Editing a nanobody against YffB

The target is protein YffB from Pseudomonadota.

Target sequence: MIKLVGLKNCDTCRKAKKWLEAEGFTYAFHDVRGDGLSAEDVSGWAAKLGWEALLNHRGTTWRGLSEEQKADVDEAKAIALIVESPALMKRPVFVSGNEVILGFKQDQMDALHALK

Starting nanobody, numbered sequentially along the chain: QVQLQESGGGLVEAGGSLRLSCLGSGLLSSFPFVGWFRQAPGKEREFVASIFSANGRTNYADSVKGRFTISRDNAKNTVYLQMSSLKPEDTAVYYCAGFLRTGSAVWGQGTQVTVSS

Co-folded model of the target and the binder:
């Protein structure tokens, strides 16, 4: 079972969903805006991937933050920001057992096959 | 950064066997898992087999199950792909890949396997 974490209306997330179906993976979609994100999950993913890789500095959600929210971001602050505003997390994220894969390029598709 | 080098490819008759090797410039066990992939002319690269560093678990594509075996020898810092009952359809360039926790991969340059009928 793969958990696909992302946004319902994200083009890359839709492509990932179709690709998982076409390749015969069993998966569940987790819509971060509808279902939210737990601090436990985000903290665990940040530990494996690095919080800097996980935090999305591009887009309207980041630009909508105050200067104080954007200042001096560290791991604890990044986790807190993502939990409060899940769109600040890069997507898609694939979770399979203890493995966490960020992104949907050829390397990630190959990694998902190797993990099956 | 670790570099990977494949070897052991060549020309073999259908029904024959080959063993491919993947040697790392650094420890292959530092990758959470290592895999073999292959690419035939005009086709997309496809998964063949993988082995996990922590527990040695293996995974195989359906097309190679029962014919191919992935293994490793930590003392030699080498991952192997033993190929048996080879078919012309197995003809491809075979690549070794080490997968990082970030989901990125380090790829070798590949070794050609050609299976004649």
């Amino acid at each position: 079972m793969i958990k696909l974490v992302g946004l319902k209306n994200c083009d890359t997330c839709r492509k990932a969903k179709k690709w998982l179906e076409a390749e015969g993976f069993t998966y569940a979609f987790h819509d971060v805006r509808g279902d939210g994100l737990s601090a436990e999950d985000v903290s665990g993913w940040a530990a494996k991937l690095g919080w800097e890789a996980l935090l999305n500095h591009r887009g309207t959600t980041w630009r909508g933050l105050s200067e104080e929210q954007k200042a001096d971001v560290d791991e604890a602050k990044a986790i807190a920001l993502i939990v409060e505003s899940p769109a600040l997390m890069k997507r898609p994220v694939f979770v399979s057992g203890n493995e966490v894969i960020l992104g949907f390029k050829q390397d990630q598709m190959d990694a998902l096959h190797a993990l099956k | 950064q670790v570099q990977l080098q494949e070897s052991g490819g060549g020309l073999v008759e259908a029904g024959g066997s080959l063993r491919l090797s993947c040697l790392g410039s650094g420890l292959l066990s530092s990758f959470p898992f290592v895999g073999w992939f292959r690419q035939a002319p005009g086709k997309e690269r496809e998964f063949v087999a993988s082995i996990f560093s922590a527990n040695g678990r293996t995974n195989y594509a359906d097309s190679v199950k029962g014919r191919f075996t992935i293994s490793r020898d930590n003392a030699k810092n080498t991952v192997y792909l033993q190929m048996s009952s080879l078919k012309p359809e197995d003809t491809a360039v075979y690549y070794c890949a080490g997968f990082l926790r970030t989901g990125s991969a380090v790829w070798g340059q590949g070794t050609q396997v050609t299976v004649s009928s």

All structures and effects described here come from a structural model, so they are plausible predictions that no experiment has checked.

What does F99I, in the binder's CDR3, do to the starting design?

Result: Computed binding goes down sharply. F99 rests against the target's helix residues D110 and A111, whereas the isoleucine variant has no reliable pose. A branched side chain probably cannot replace the ring's broad, flat surface. The starting design remains the current lead.

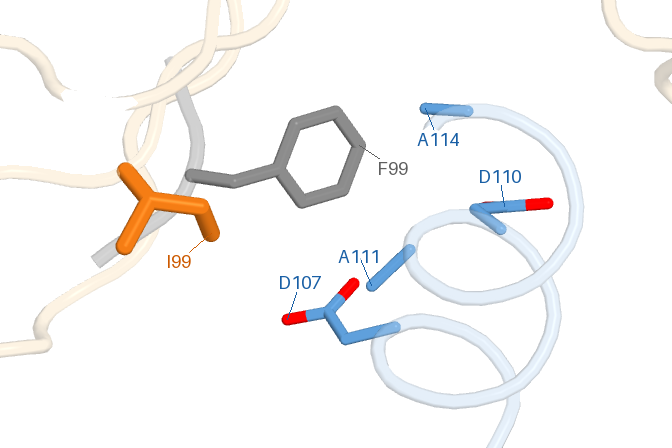
F99I laid onto the earlier pose near target D110 and A111, with the old side chain gray, the new one orange and target residues blue. These views use one predicted model apiece and draw its polar contacts as dashes; only those that persist from model to model count as bonds in the text.

How does the binder fare with S50Y/G103R, in CDR2 and CDR3?

Result: The pair is predicted to destabilize the complex greatly. Binder S50 touches target A114 and hydrogen-bonds to its backbone, while the backbone of binder G103 bonds to target Q108. The model cannot place the variant with confidence. Either larger side chain could crowd the interface, and neither edit is kept.

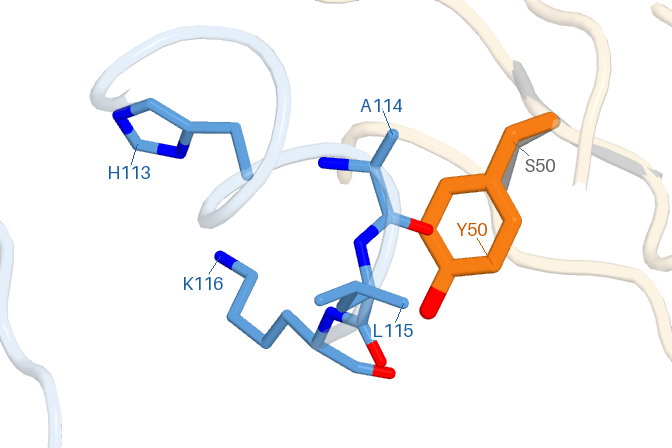
S50Y laid onto the earlier pose near target H113, A114, L115 and K116.

What follows from S104D, in CDR3?

Result: Computed binding goes up. Binder S104 only grazes target D107 and Q108, but the aspartate hydrogen-bonds to Q108. That bond apparently outweighs the cost of bringing a negative charge close to D107. This variant becomes the current lead.

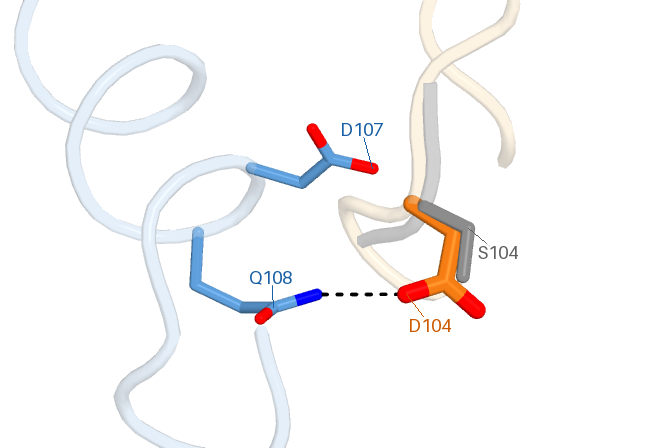
S104D beside target D107 and Q108.

What happens when the current lead takes S50A/T102S, in CDR2 and CDR3?

Result: The variant is more likely to bind, by the model. Binder A50 gives up the serine's hydrogen bond and only brushes target A114. At binder position 102, threonine's contact with target L49 gives way to a backbone-to-backbone hydrogen bond with L102, on a target strand. Shedding a methyl group may let the loop approach that strand, though the credit cannot be divided between the edits. Both are carried forward.

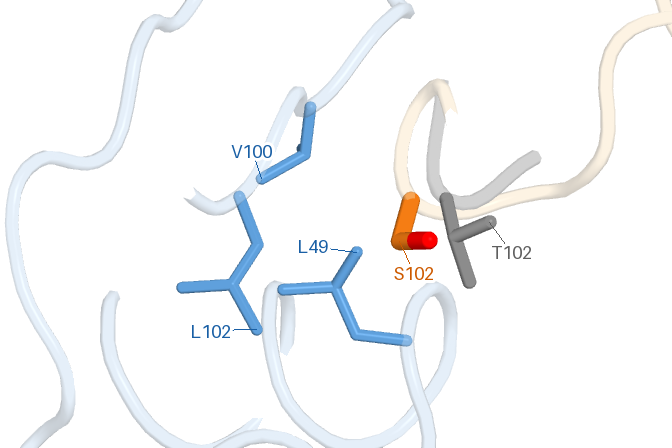
T102S near target L49, V100 and L102.

How does A50N/R101L, in the same two loops, compare?

Result: Together these edits are predicted to be very harmful. In the current lead, binder A50 sits lightly against target A114 and binder R101 lies along target K48. The variant yields no trustworthy pose, so the contacts cannot show which edit is responsible. Both are dropped.

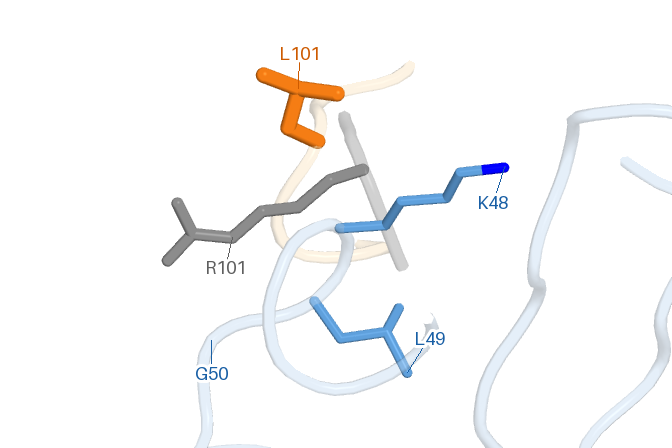
R101L laid onto the earlier pose near target K48, L49 and G50.

What does A50I do alone?

Result: The binder is far less likely to bind, by the model. Alanine's slight contact with target A114 might look like room to fill, yet with isoleucine no dependable pose emerges. The space probably cannot take a bulky branched group, and alanine stays.

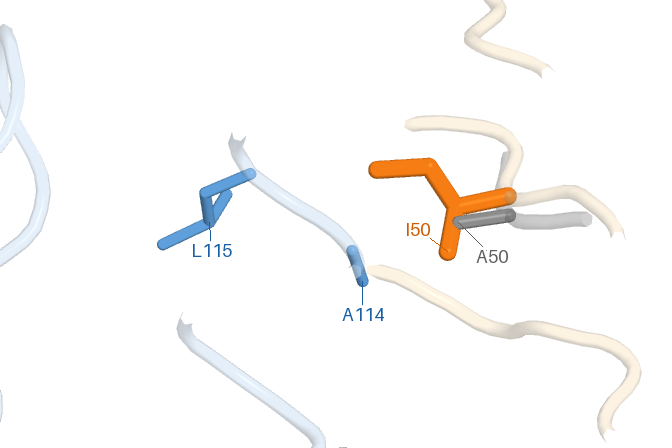
A50I beside target A114 and L115.

What is the effect of R101H, in CDR3?

Result: Computed binding goes up substantially. Histidine keeps arginine's contact with target K48, adds a hydrogen bond to target E99, and pairs its backbone with that of target V100. Binder F33 also gains contact with E99, and the backbone of binder S102 bonds to target Q108. A compact polar ring seems to seat the loop against the target's strand, and it may also relieve repulsion between arginine and K48. This variant is now the current lead.

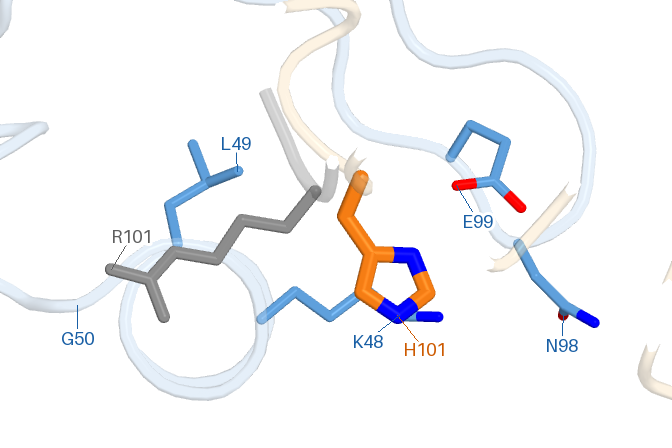
R101H near target K48, L49, N98 and E99.

How does the complex respond to S102N, one position along?

Result: The edit is predicted to destabilize it severely. Asparagine retains serine's backbone bonds to target L102 and Q108, and binder A50 settles closer to target A114. However, binder H101 loses its hold on target K48, E99 and V100. The larger side chain seems to displace its neighbor, so serine stays.

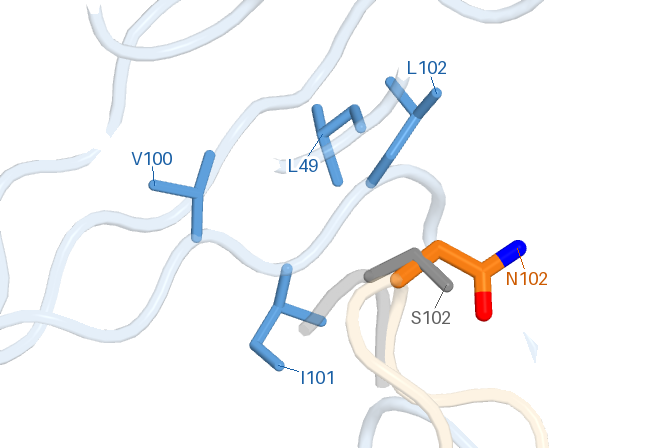
S102N near target L49, V100, I101 and L102.

What comes of A50K/F99Y, in CDR2 and CDR3?

Result: Computed binding falls steeply. The model finds no convincing arrangement to replace the contacts of binder A50 with target A114 and binder F99 with target D110 and A111. Lysine adds length and charge, and tyrosine adds a hydroxyl, but this variant does not reveal whether tyrosine alone would be tolerated. The current lead is unchanged.

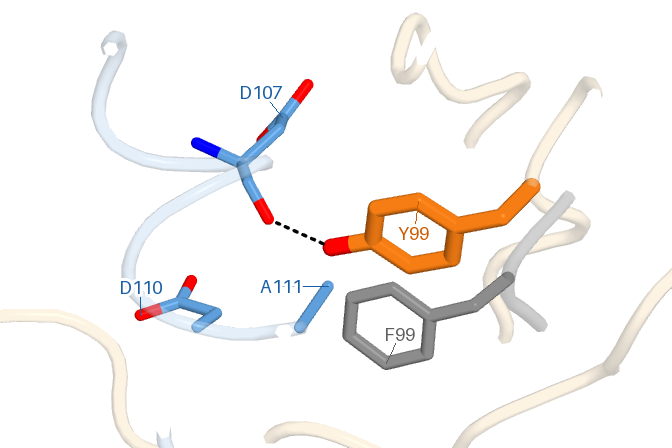
F99Y beside target D107, D110 and A111.

Where does F33R/A50V, in CDR1 and CDR2, leave the binder?

Result: It is much less likely to bind, by the model. Binder F33 spans target E99, A111, A114 and L115, while arginine offers only a salt bridge to E99. Binder V50 presses on target A114 and binder F52 reaches E99, but binder H101 loses its bonds to target E99 and V100. A salt bridge may be a poor trade for broad nonpolar contact, although valine could share the blame. Neither edit is kept.

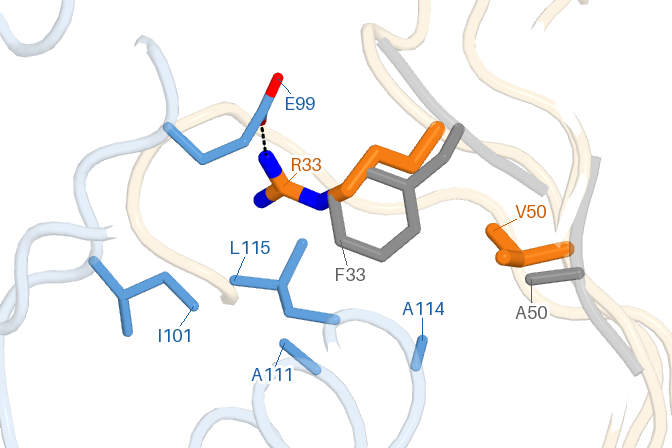
F33R/A50V near target E99, I101, A111, A114 and L115.

What does G103N change in CDR3?

Result: This edit is predicted to be strongly harmful. Binder G103 skims target I101, D107, Q108 and A111. Asparagine makes a backbone bond to Q108, but binder H101 loses its bonds to target E99 and V100, and binder S102 its pairing with target L102. Glycine's size or flexibility probably lets the loop lie along the strand, and it is retained.

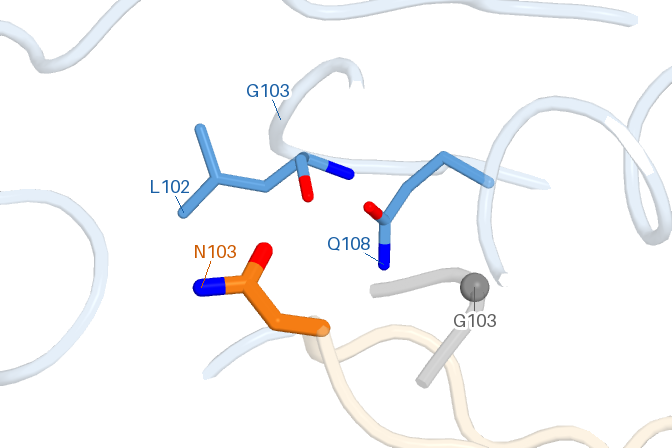
G103N near target L102, G103 and Q108, with the old binder laid onto the new pose.

How does F99E/H101L, both in CDR3, turn out?

Result: Computed binding drops a long way, and no credible pose is found. Glutamate replaces the binder's ring with a negative charge near target D110, while leaucine-type side chains cannot form histidine's hydrogen bond to target E99. Either change could matter, and both are discarded.

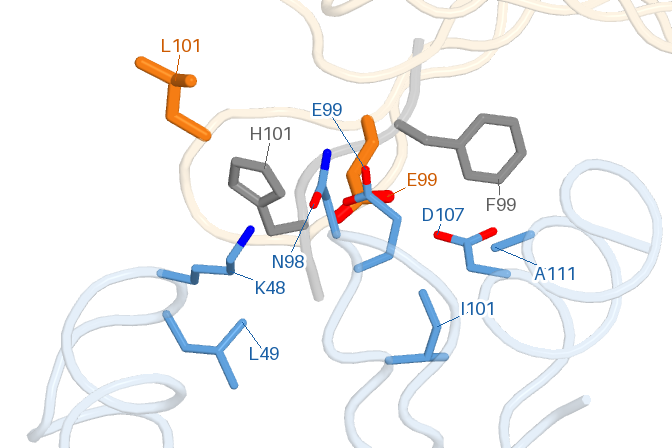
F99E/H101L laid onto the earlier pose near target K48, E99, D107 and A111.

What happens with S102Y?

Result: The model predicts a far less stable complex. Tyrosine touches target A53 and L102 but lacks serine's backbone bonds to L102 and Q108. Binder F33 shifts from target E99 and L115 to I101. Binder H101 loses its bond to E99, though it gains one to the backbone of target V100, and binder F52 picks up E99. As with asparagine, extra bulk appears to rearrange the interface, so serine remains.

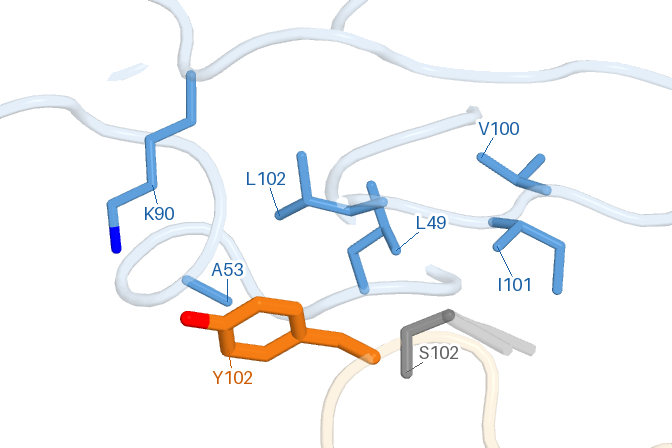
S102Y near target L49, A53, V100 and L102.

What is the outcome of A50L, in CDR2?

Result: Leucine is predicted to be highly harmful. It reaches target A114 and L115 more fully than alanine does, but binder F33 loses A114 and binder H101 loses its backbone pairing with target V100. Together with the isoleucine variant, this suggests that bulk here comes at the expense of more useful contacts. Alanine is kept.

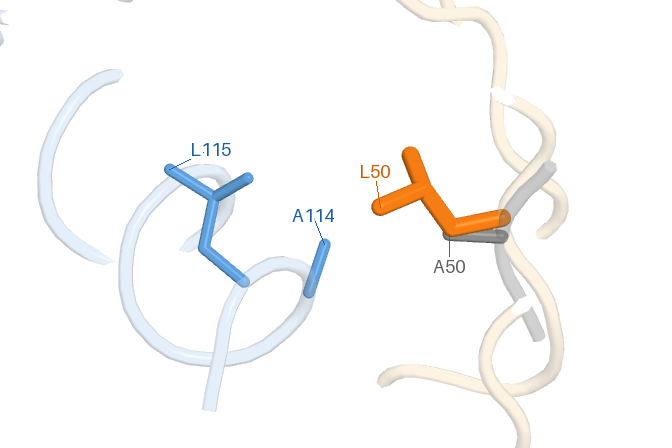
A50L beside target A114 and L115.

What does H101L do by itself?

Result: Computed binding goes down markedly. Leucine still touches target K48, but the bonds to target E99 and V100 disappear, as does binder F33's contact with E99. Since arginine also touches K48 without those bonds, histidine's advantage likely lies in engaging the strand. The current lead keeps H101.

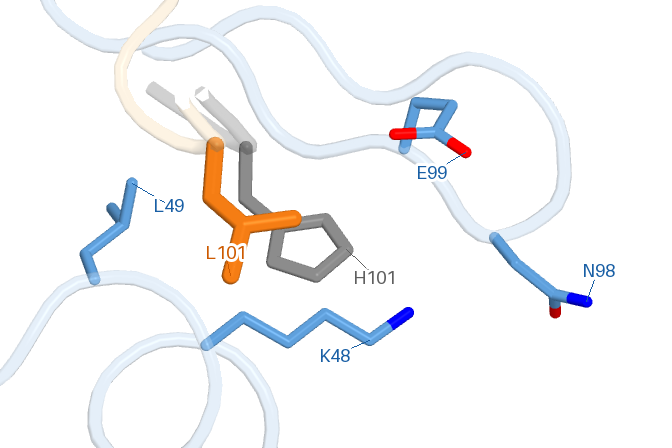
H101L near target K48, L49, N98 and E99.

How does the binder take F52W, in CDR2?

Result: The edit is predicted to be harmless, with computed binding about level. Tryptophan leans on target L115 as phenylalanine does. Binder H101 gains a bond to the backbone of target N98, while binder F33 loses L115, and these changes may cancel. With no clear gain, F52 stays.

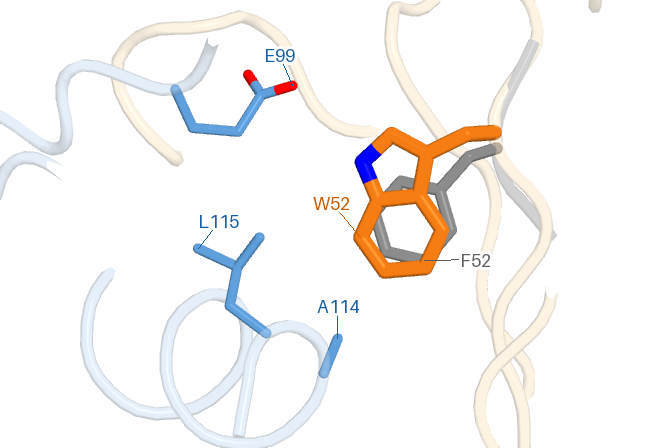
F52W near target E99, A114 and L115.

What follows from F99V, in CDR3?

Result: By the model, this variant is far less likely to bind, and its pose is unresolved. Valine, like isoleucine, is nonpolar but probably too short to cover target D110 and A111 as the ring does. The binder keeps F99.

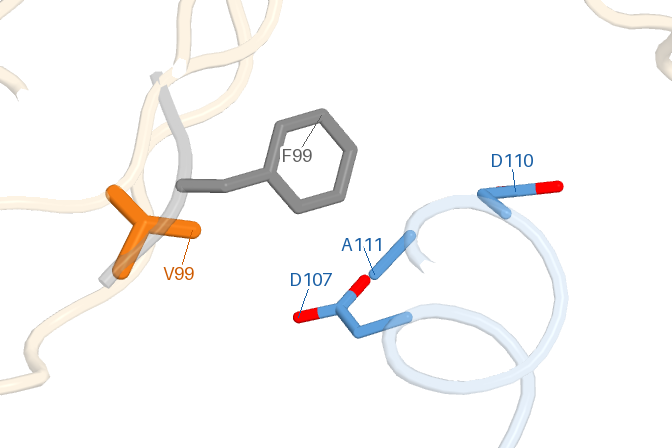
F99V laid onto the earlier pose near target D107, D110 and A111.

What is the effect of L100N, in the same loop?

Result: It is predicted to destabilize the complex greatly. Binder L100 hardly meets target E99, and asparagine makes no lasting target contact. Although the backbone of binder G103 gains a bond to target Q108, binder H101 loses its bonds to target E99 and V100. Direct contacts at the edited position explain little, so leucine may instead support the loop's shape. The edit is not kept.

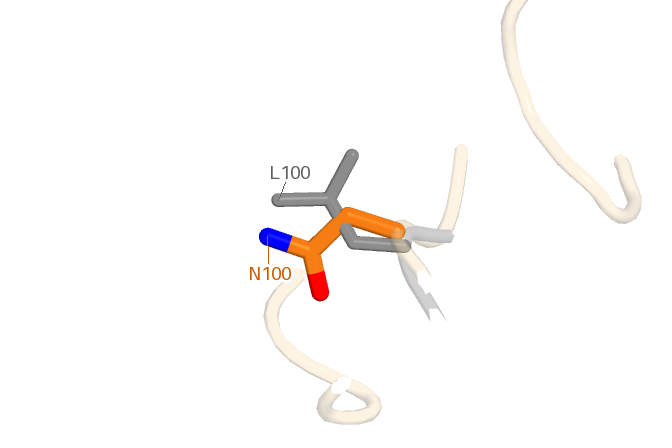
L100N, with no target residue close enough to be drawn.

The best design overall carries S50A/R101H/T102S/S104D. It has a confidently modelled interface and is predicted to bind far better than the start.

Final sequence: QVQLQESGGGLVEAGGSLRLSCLGSGLLSSFPFVGWFRQAPGKEREFVAAIFSANGRTNYADSVKGRFTISRDNAKNTVYLQMSSLKPEDTAVYYCAGFLHSGDAVWGQGTQVTVSS

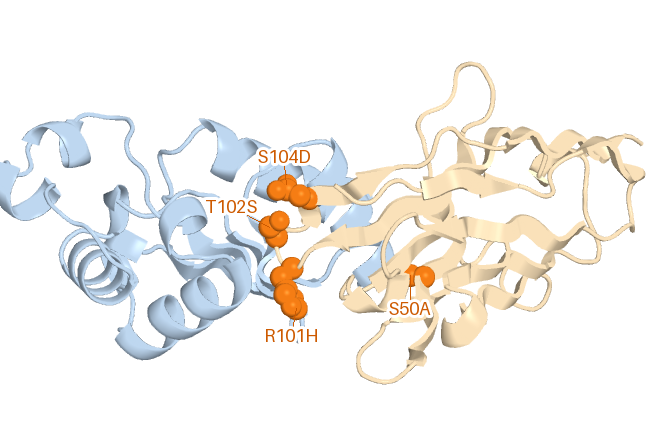
The whole final complex, with the target pale blue, the binder pale orange and side chains that differ from the start as orange spheres.

The predictions favor a binder that covers the target's helix from D107 to L115 with aromatic side chains. Binder F33 and F99 lie over A111 and its neighbors, and either phenylalanine or tryptophan serves at binder position 52, against L115. Other contacts are present at both start and finish but untested by edits: binder F37, R45 and W107 meet target D110, binder A105 and W107 bond to target D107, binder F47 covers target H113 and A114, and binder N59 bonds to the backbone of target K116.

Along the target's strand from E99 to L102, the model prefers hydrogen bonds from a precisely shaped CDR3. That means leucine at binder position 100, histidine at 101, a small serine at 102 and glycine at 103, with aspartate at 104 reaching target Q108. The predictions argue against bulk at binder positions 50, 102 and 103, against aliphatic replacements for F99, and against new contacts that pull H101 away from the strand.